# Mutating a nanobody against a DUF4440 protein

A tryptophan sits on a helix of the target, a DUF4440 domain-containing protein from Chitinophaga, at a site made of helices, strands and loops. The binder is a nanobody, a single antibody domain with three binding loops, CDR1 to CDR3. All structures here are models, so every effect on binding is a prediction rather than a measurement.

The target sequence: MNLTATASSMIIDFHVDIAKWFRADESLSKDQLLQYFSADFHMEGPGGNTMGLSELAAWLPVAQGSRPDIVITIDKLEVFSTFHHTLAYYEEKQEMKDKTTVRRSSAVFRMEDGKLKWWQLKEEWI

The starting nanobody: QVQLVESGGGLVQPGGSLRLSCVDSRSTSLILAINWYRQAPGKERELVAALLLFFEPDYADSVKGRFTISRDNAKNTVYLQMRDLKPEDTAVYYCNLPTFRNPGGTPWGQGTQVTVSS

Numbering runs sequentially along each chain, not by an antibody scheme. The tryptophan is target W59, touched at the start by binder L32 in CDR1 and by L53, F54 and F55 in CDR2. CDR3 meets a target loop at A24 and E26. Each design mutates the parent, the best nanobody so far, and is compared with it.

1. What happens when CDR2 takes L53->Y and F54->Q together? Computed binding drops sharply, and the model cannot place the nanobody reliably. In the parent, L53 rests on target N49, while the F54 ring lies against target M43, G45, P46, N49, M51 and W59. A polar glutamine probably suits that largely nonpolar patch poorly, but either mutation could be responsible. Both are dropped.

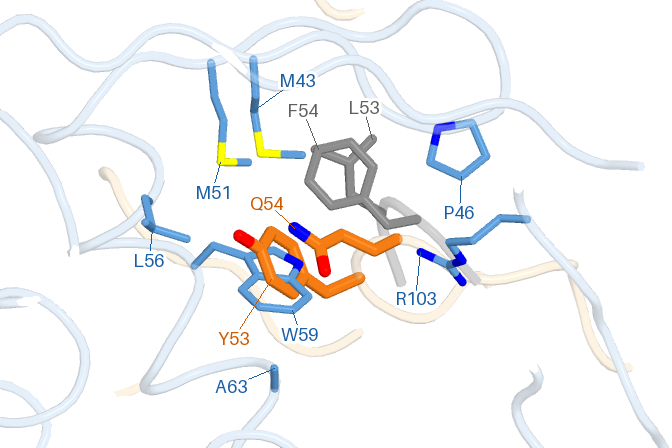
L53->Y and F54->Q laid onto the parent's pose near target M43, P46, M51 and W59, with old side chains gray, new ones orange and target residues blue. Dashes in these pictures mark polar contacts in a single prediction; only those that persist from model to model count as bonds in the text.

2. How do L52->I and E56->P fare in the same loop? They bring a predicted gain. L52 sits against target V62 and A63, whereas I52 only grazes the area. E56 lies on target T101 and W125; P56 nestles against M96, K99 and T101 and makes a backbone hydrogen bond to target R67. Proline may also stiffen the loop, though the pair's effects cannot be separated here. This design becomes the parent.

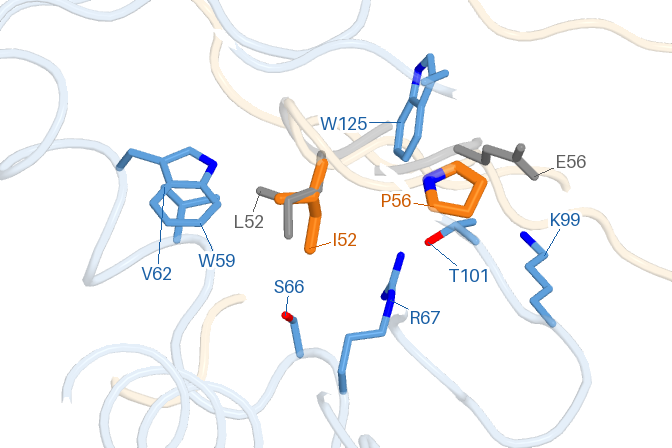
L52->I and E56->P with target V62, R67, K99, T101 and W125.

3. What does L32->A do in CDR1? It is predicted to be harmful. Leucine covers target A58 and W59, and alanine reaches only W59. New contacts appear elsewhere, including binder A33 with target V62, but apparently do not replace the larger side chain's grip on the helix. L32 stays.

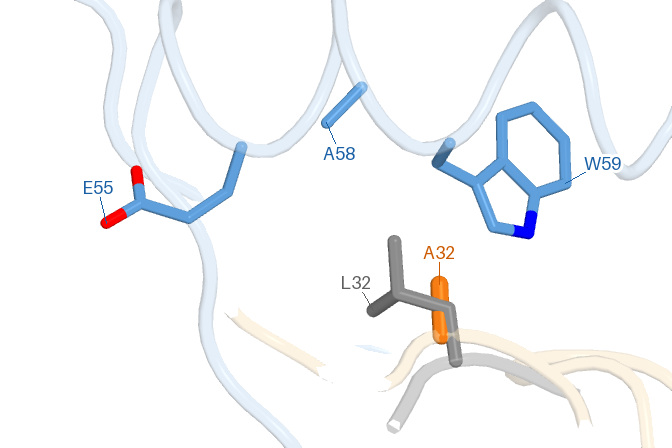
L32->A beside target E55, A58 and W59.

4. And L53->R in CDR2 combined with F100->S in CDR3? The predicted loss is large, with no dependable pose. Arginine puts a charge where leucine touches target N49, and serine removes the ring lying on target A24 and Q64. Either could be costly, and neither is kept.

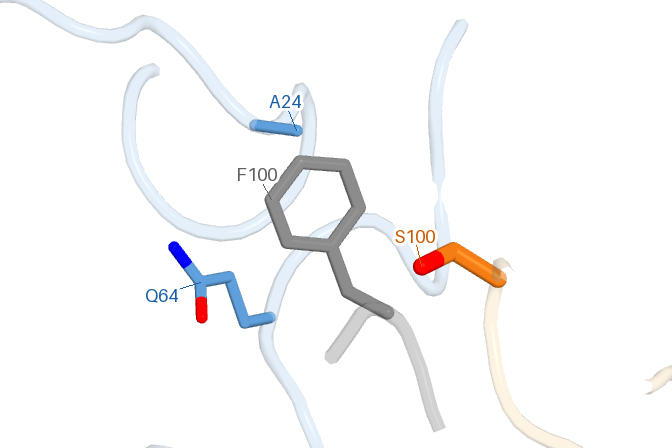
F100->S laid onto the parent's pose beside target A24 and Q64.

5. What comes of L97->F and F100->W, both in CDR3? Computed binding falls steeply. L97 touches target V62, but F97 finds no consistent partner. W100 lands on target S54 and E55, away from the A24 and Q64 that F100 covers, and binder R71 loses its hydrogen bond to target N49. The added bulk seems to shift the pose, and the parent stands.

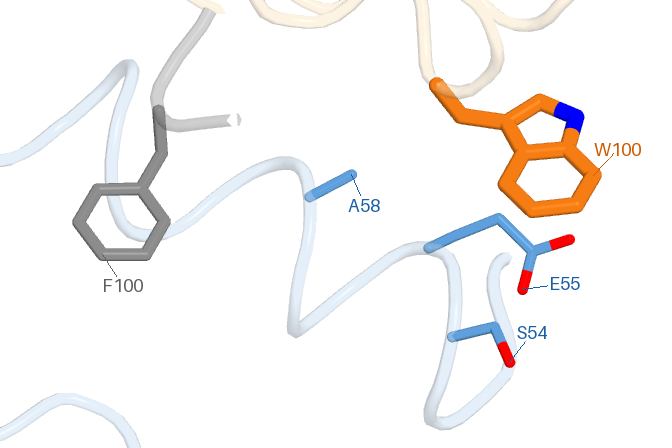
F100->W near target S54, E55 and A58, with the parent laid onto the new pose.

6. How does CDR2 respond to D58->Q? The result is a large predicted loss, and the pose becomes uncertain. The aspartate forms salt bridges with target R67 and K99. Glutamine is longer and uncharged, so it cannot pair with those positive groups in the same way. D58 is retained.

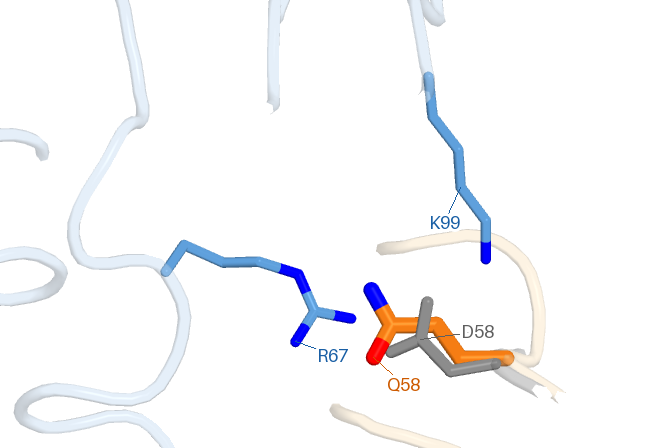
D58->Q laid onto the parent's pose with target R67 and K99.

7. What about F55->Q, also in CDR2? Computed binding goes up. F55 leans on target F22 and R67; Q55 keeps the F22 contact and hydrogen-bonds to target R67 and Q94. An amide can satisfy polar neighbors that a phenyl ring cannot, which likely explains the gain. Target D98 also pairs with binder K64, although it comes close to the like-charged D58. Q55 joins the parent.

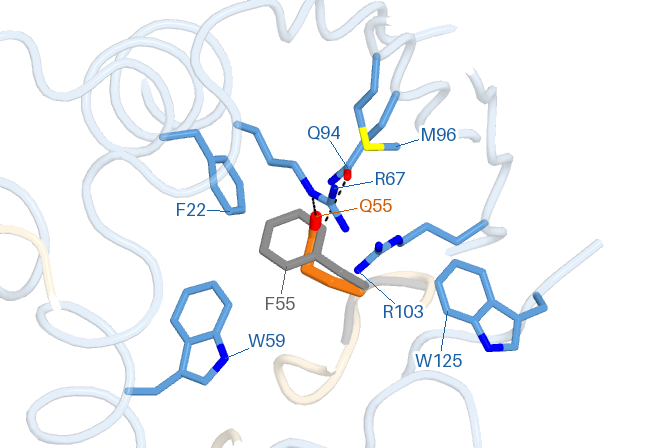
F55->Q among target F22, R67 and Q94.

8. What is the effect of F100->Y in CDR3? It is predicted to be helpful. The ring still lies on target A24 and Q64, and the contact with target E26 becomes a hydrogen bond. Tyrosine's hydroxyl appears to give that carboxylate a partner without disturbing the packing. Y100 is carried forward.

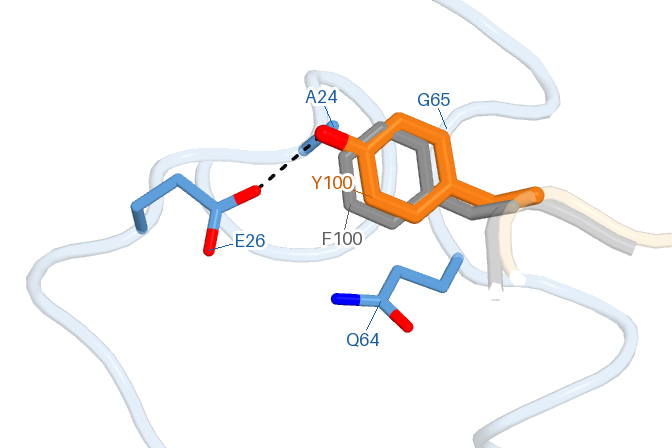
F100->Y with target A24, E26 and Q64.

9. Where does F54->L lead? To a large predicted loss, with no convincing placement of the nanobody. F54 spreads across target M43, G45, P46, N49 and M51, and its backbone hydrogen-bonds to target R103. Leucine is nonpolar too, so the flat shape of the ring probably matters. The parent keeps F54.

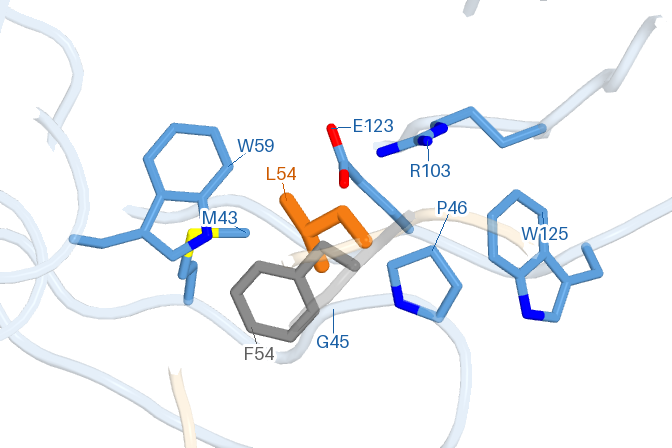
F54->L laid onto the parent's pose near target M43, G45, P46 and R103.

10. Does L53->A change anything? It is predicted to be harmless, with binding about level. Alanine gives up the contact with target N49 but keeps the backbone hydrogen bond to target W59, while neighboring contacts shuffle. The backbone seems to do most of the work here. With nothing gained, L53 remains.

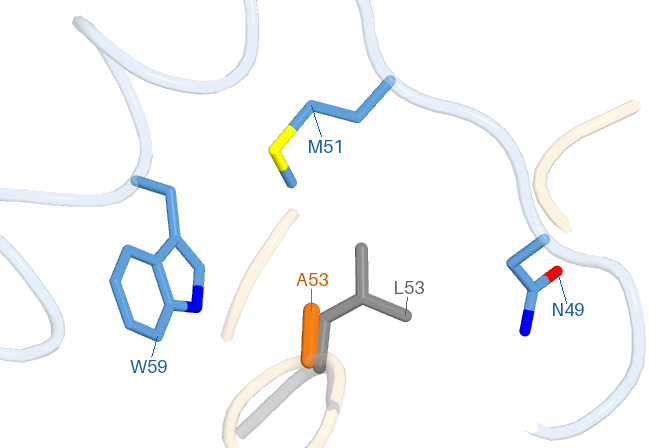
L53->A beside target N49, M51 and W59.

11. How does D58->E compare with the parent? Computed binding goes far down. Glutamate keeps the salt bridge to target R67 but loses the one to K99. The charge is unchanged, so the likely trouble is length: the shorter aspartate holds its carboxylate within reach of both partners. The mutation is discarded.

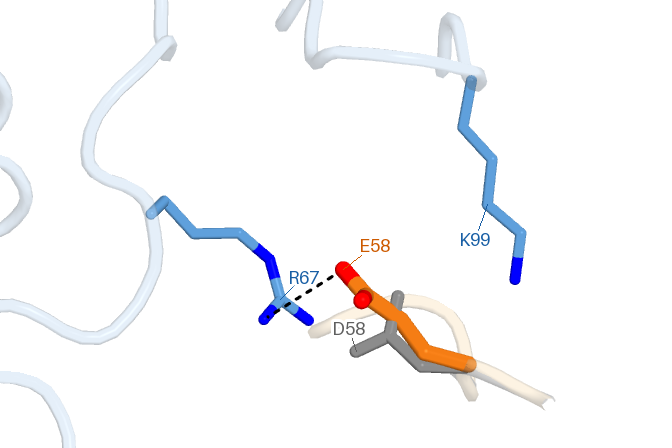
D58->E with target R67 and K99.

12. What follows from Y100->N? A predicted loss. Asparagine touches target P61 instead of A24, Q64 and E26, and neighboring binder R101 loses its salt bridge to E26. The ring may both cover this surface and hold CDR3 in position, which a small polar group cannot do. Y100 stays.

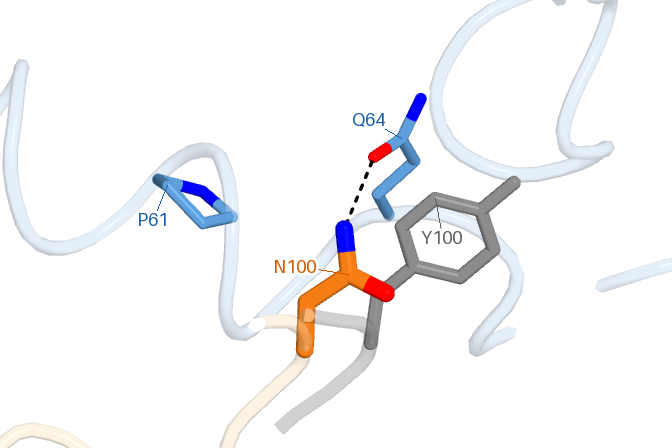
Y100->N near target P61 and Q64, with the parent laid onto the new pose.

13. How is F54->Y received? Computed binding is essentially unchanged. Tyrosine covers the same target residues, keeps the backbone bond to target R103 and adds a hydrogen bond to the backbone of target N49. The contacts do not explain why that bond brings no gain, but the result fits a need for an aromatic ring. The parent is unchanged.

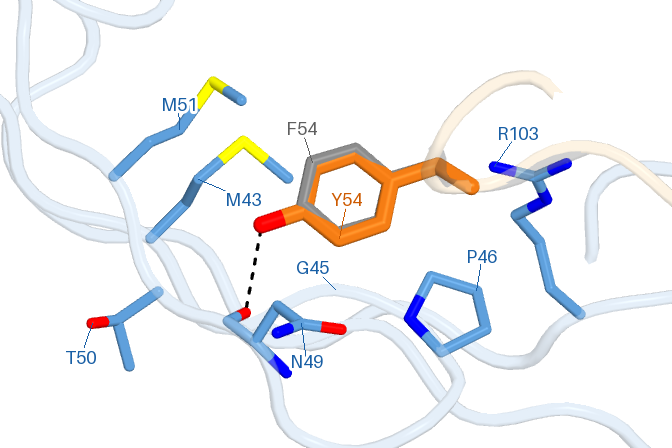
F54->Y against target M43, G45, P46, N49, M51 and R103.

14. What if I52->L restores the starting residue? The predicted effect is neutral. Isoleucine touches target V62, and leucine adds W59 and A63 to no clear benefit. This suggests that E56->P supplied the gain in design 2, although the parent has changed since then. I52 is kept.

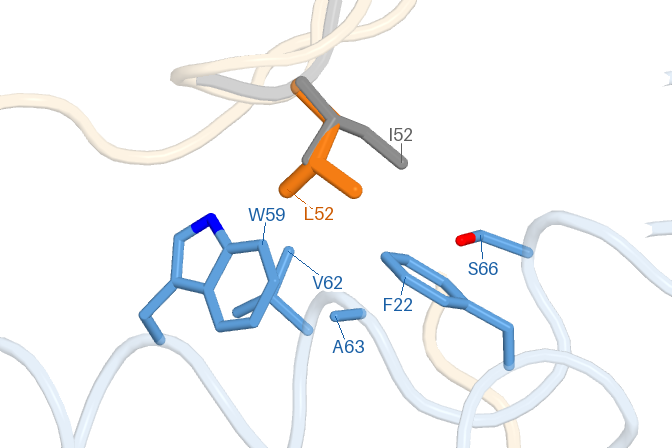
I52->L with target W59, V62 and A63.

15. What does F54->Q do on its own? It gives a large predicted loss and no trustworthy pose. Glutamine cannot offer the broad ring face that covers the patch from target M43 to M51. This mutation could therefore account for design 1, leaving the effect of L53->Y unknown. F54 stays.

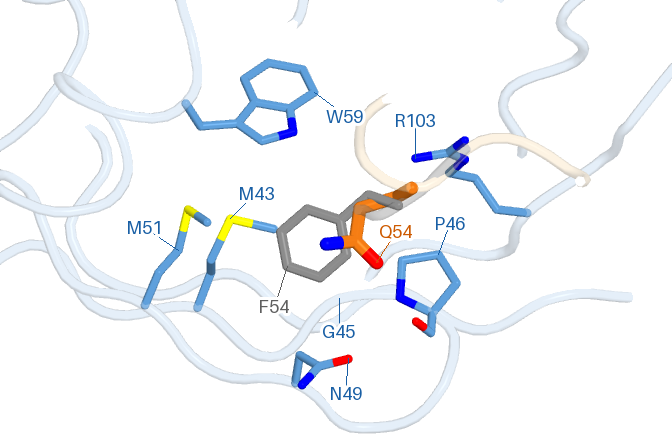
F54->Q laid onto the parent's pose near target M43, G45, P46, N49 and M51.

16. How does the nanobody fare with I52->Q? Computed binding drops a long way. Where isoleucine rests on target V62, glutamine merely brushes V62, S66 and R67. The loop rearranges too: L53 loses its backbone bond to target W59, and Q55 leaves target F22. A nonpolar side chain here seems to keep CDR2 seated, and I52 remains.

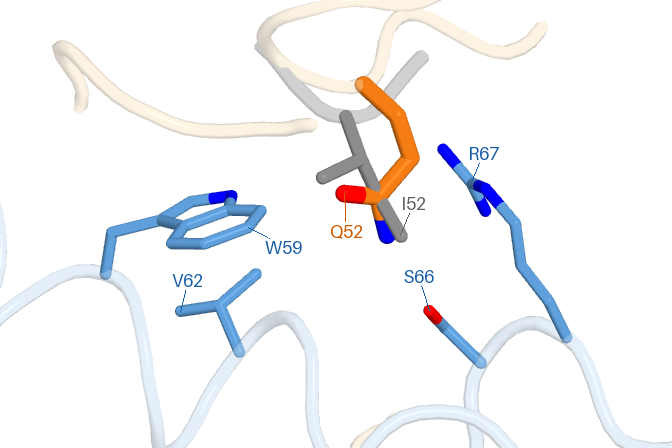
I52->Q near target W59, V62, S66 and R67.

17. And Q55->V? It is predicted to be very harmful, and the model settles on no clear pose. Valine cannot make glutamine's hydrogen bonds to target R67 and Q94. Since phenylalanine also lacks them yet holds a pose, valine's short, branched shape probably adds to the damage. Q55 is retained.

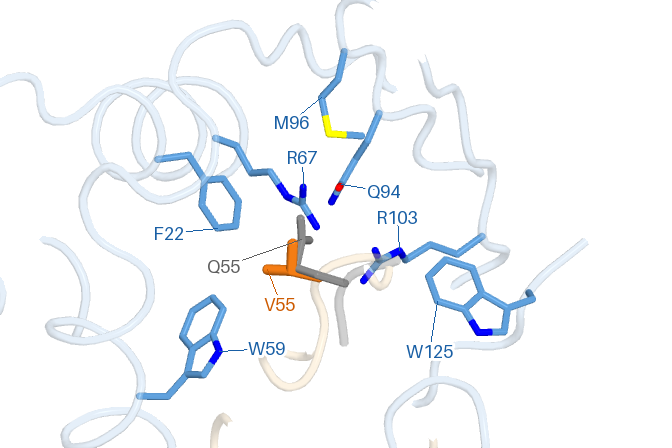
Q55->V laid onto the parent's pose among target F22, R67 and Q94.

18. What does D58->H bring? Computed binding goes down. Histidine only skims target R67, and the salt bridges to R67 and K99 disappear. Binder Q55, P57 and N73 also lose hydrogen bonds to target R67, K99 and N49, respectively. Aspartate appears to steady a wider network, and it stays.

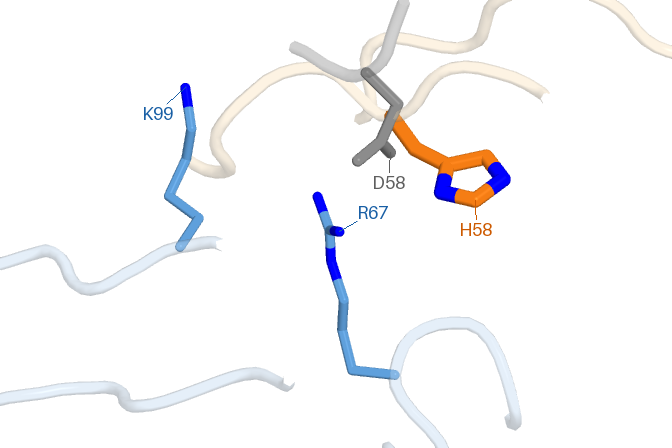
D58->H with target R67 and K99.

The best nanobody overall is design 8, carrying L52->I, F55->Q, E56->P and F100->Y. Its predicted binding is far better than the starting design's, and its interface is modeled with confidence.

Its sequence: QVQLVESGGGLVQPGGSLRLSCVDSRSTSLILAINWYRQAPGKERELVAALILFQPPDYADSVKGRFTISRDNAKNTVYLQMRDLKPEDTAVYYCNLPTYRNPGGTPWGQGTQVTVSS

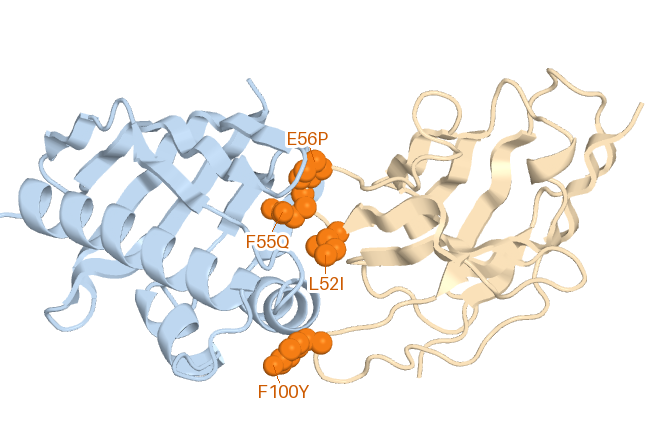
The final complex, with the target pale blue, the nanobody pale orange and side chains that differ from the start shown as orange spheres.

So what does this target want? The predictions favor an interface carried mainly by CDR2. Binder position 54 needs an aromatic ring, F or Y, over the patch around target M43, P46 and M51. Position 55 does best with glutamine, reaching target R67 and Q94, and position 58 with aspartate, bridging R67 and K99. Proline at 56 looks favorable, though it is never tested alone. Position 52 takes I or L against target V62, while 53 seems to contribute mostly through its backbone bond to target W59.

Outside CDR2, the models favor leucine at 32 on target A58 and W59, and tyrosine at 100, which joins binder R101 in engaging target E26. They argue against L or Q at 54, Q at 52, V at 55, shrinking 32 or 100, and replacing D58 with Q, H or even the similarly charged E.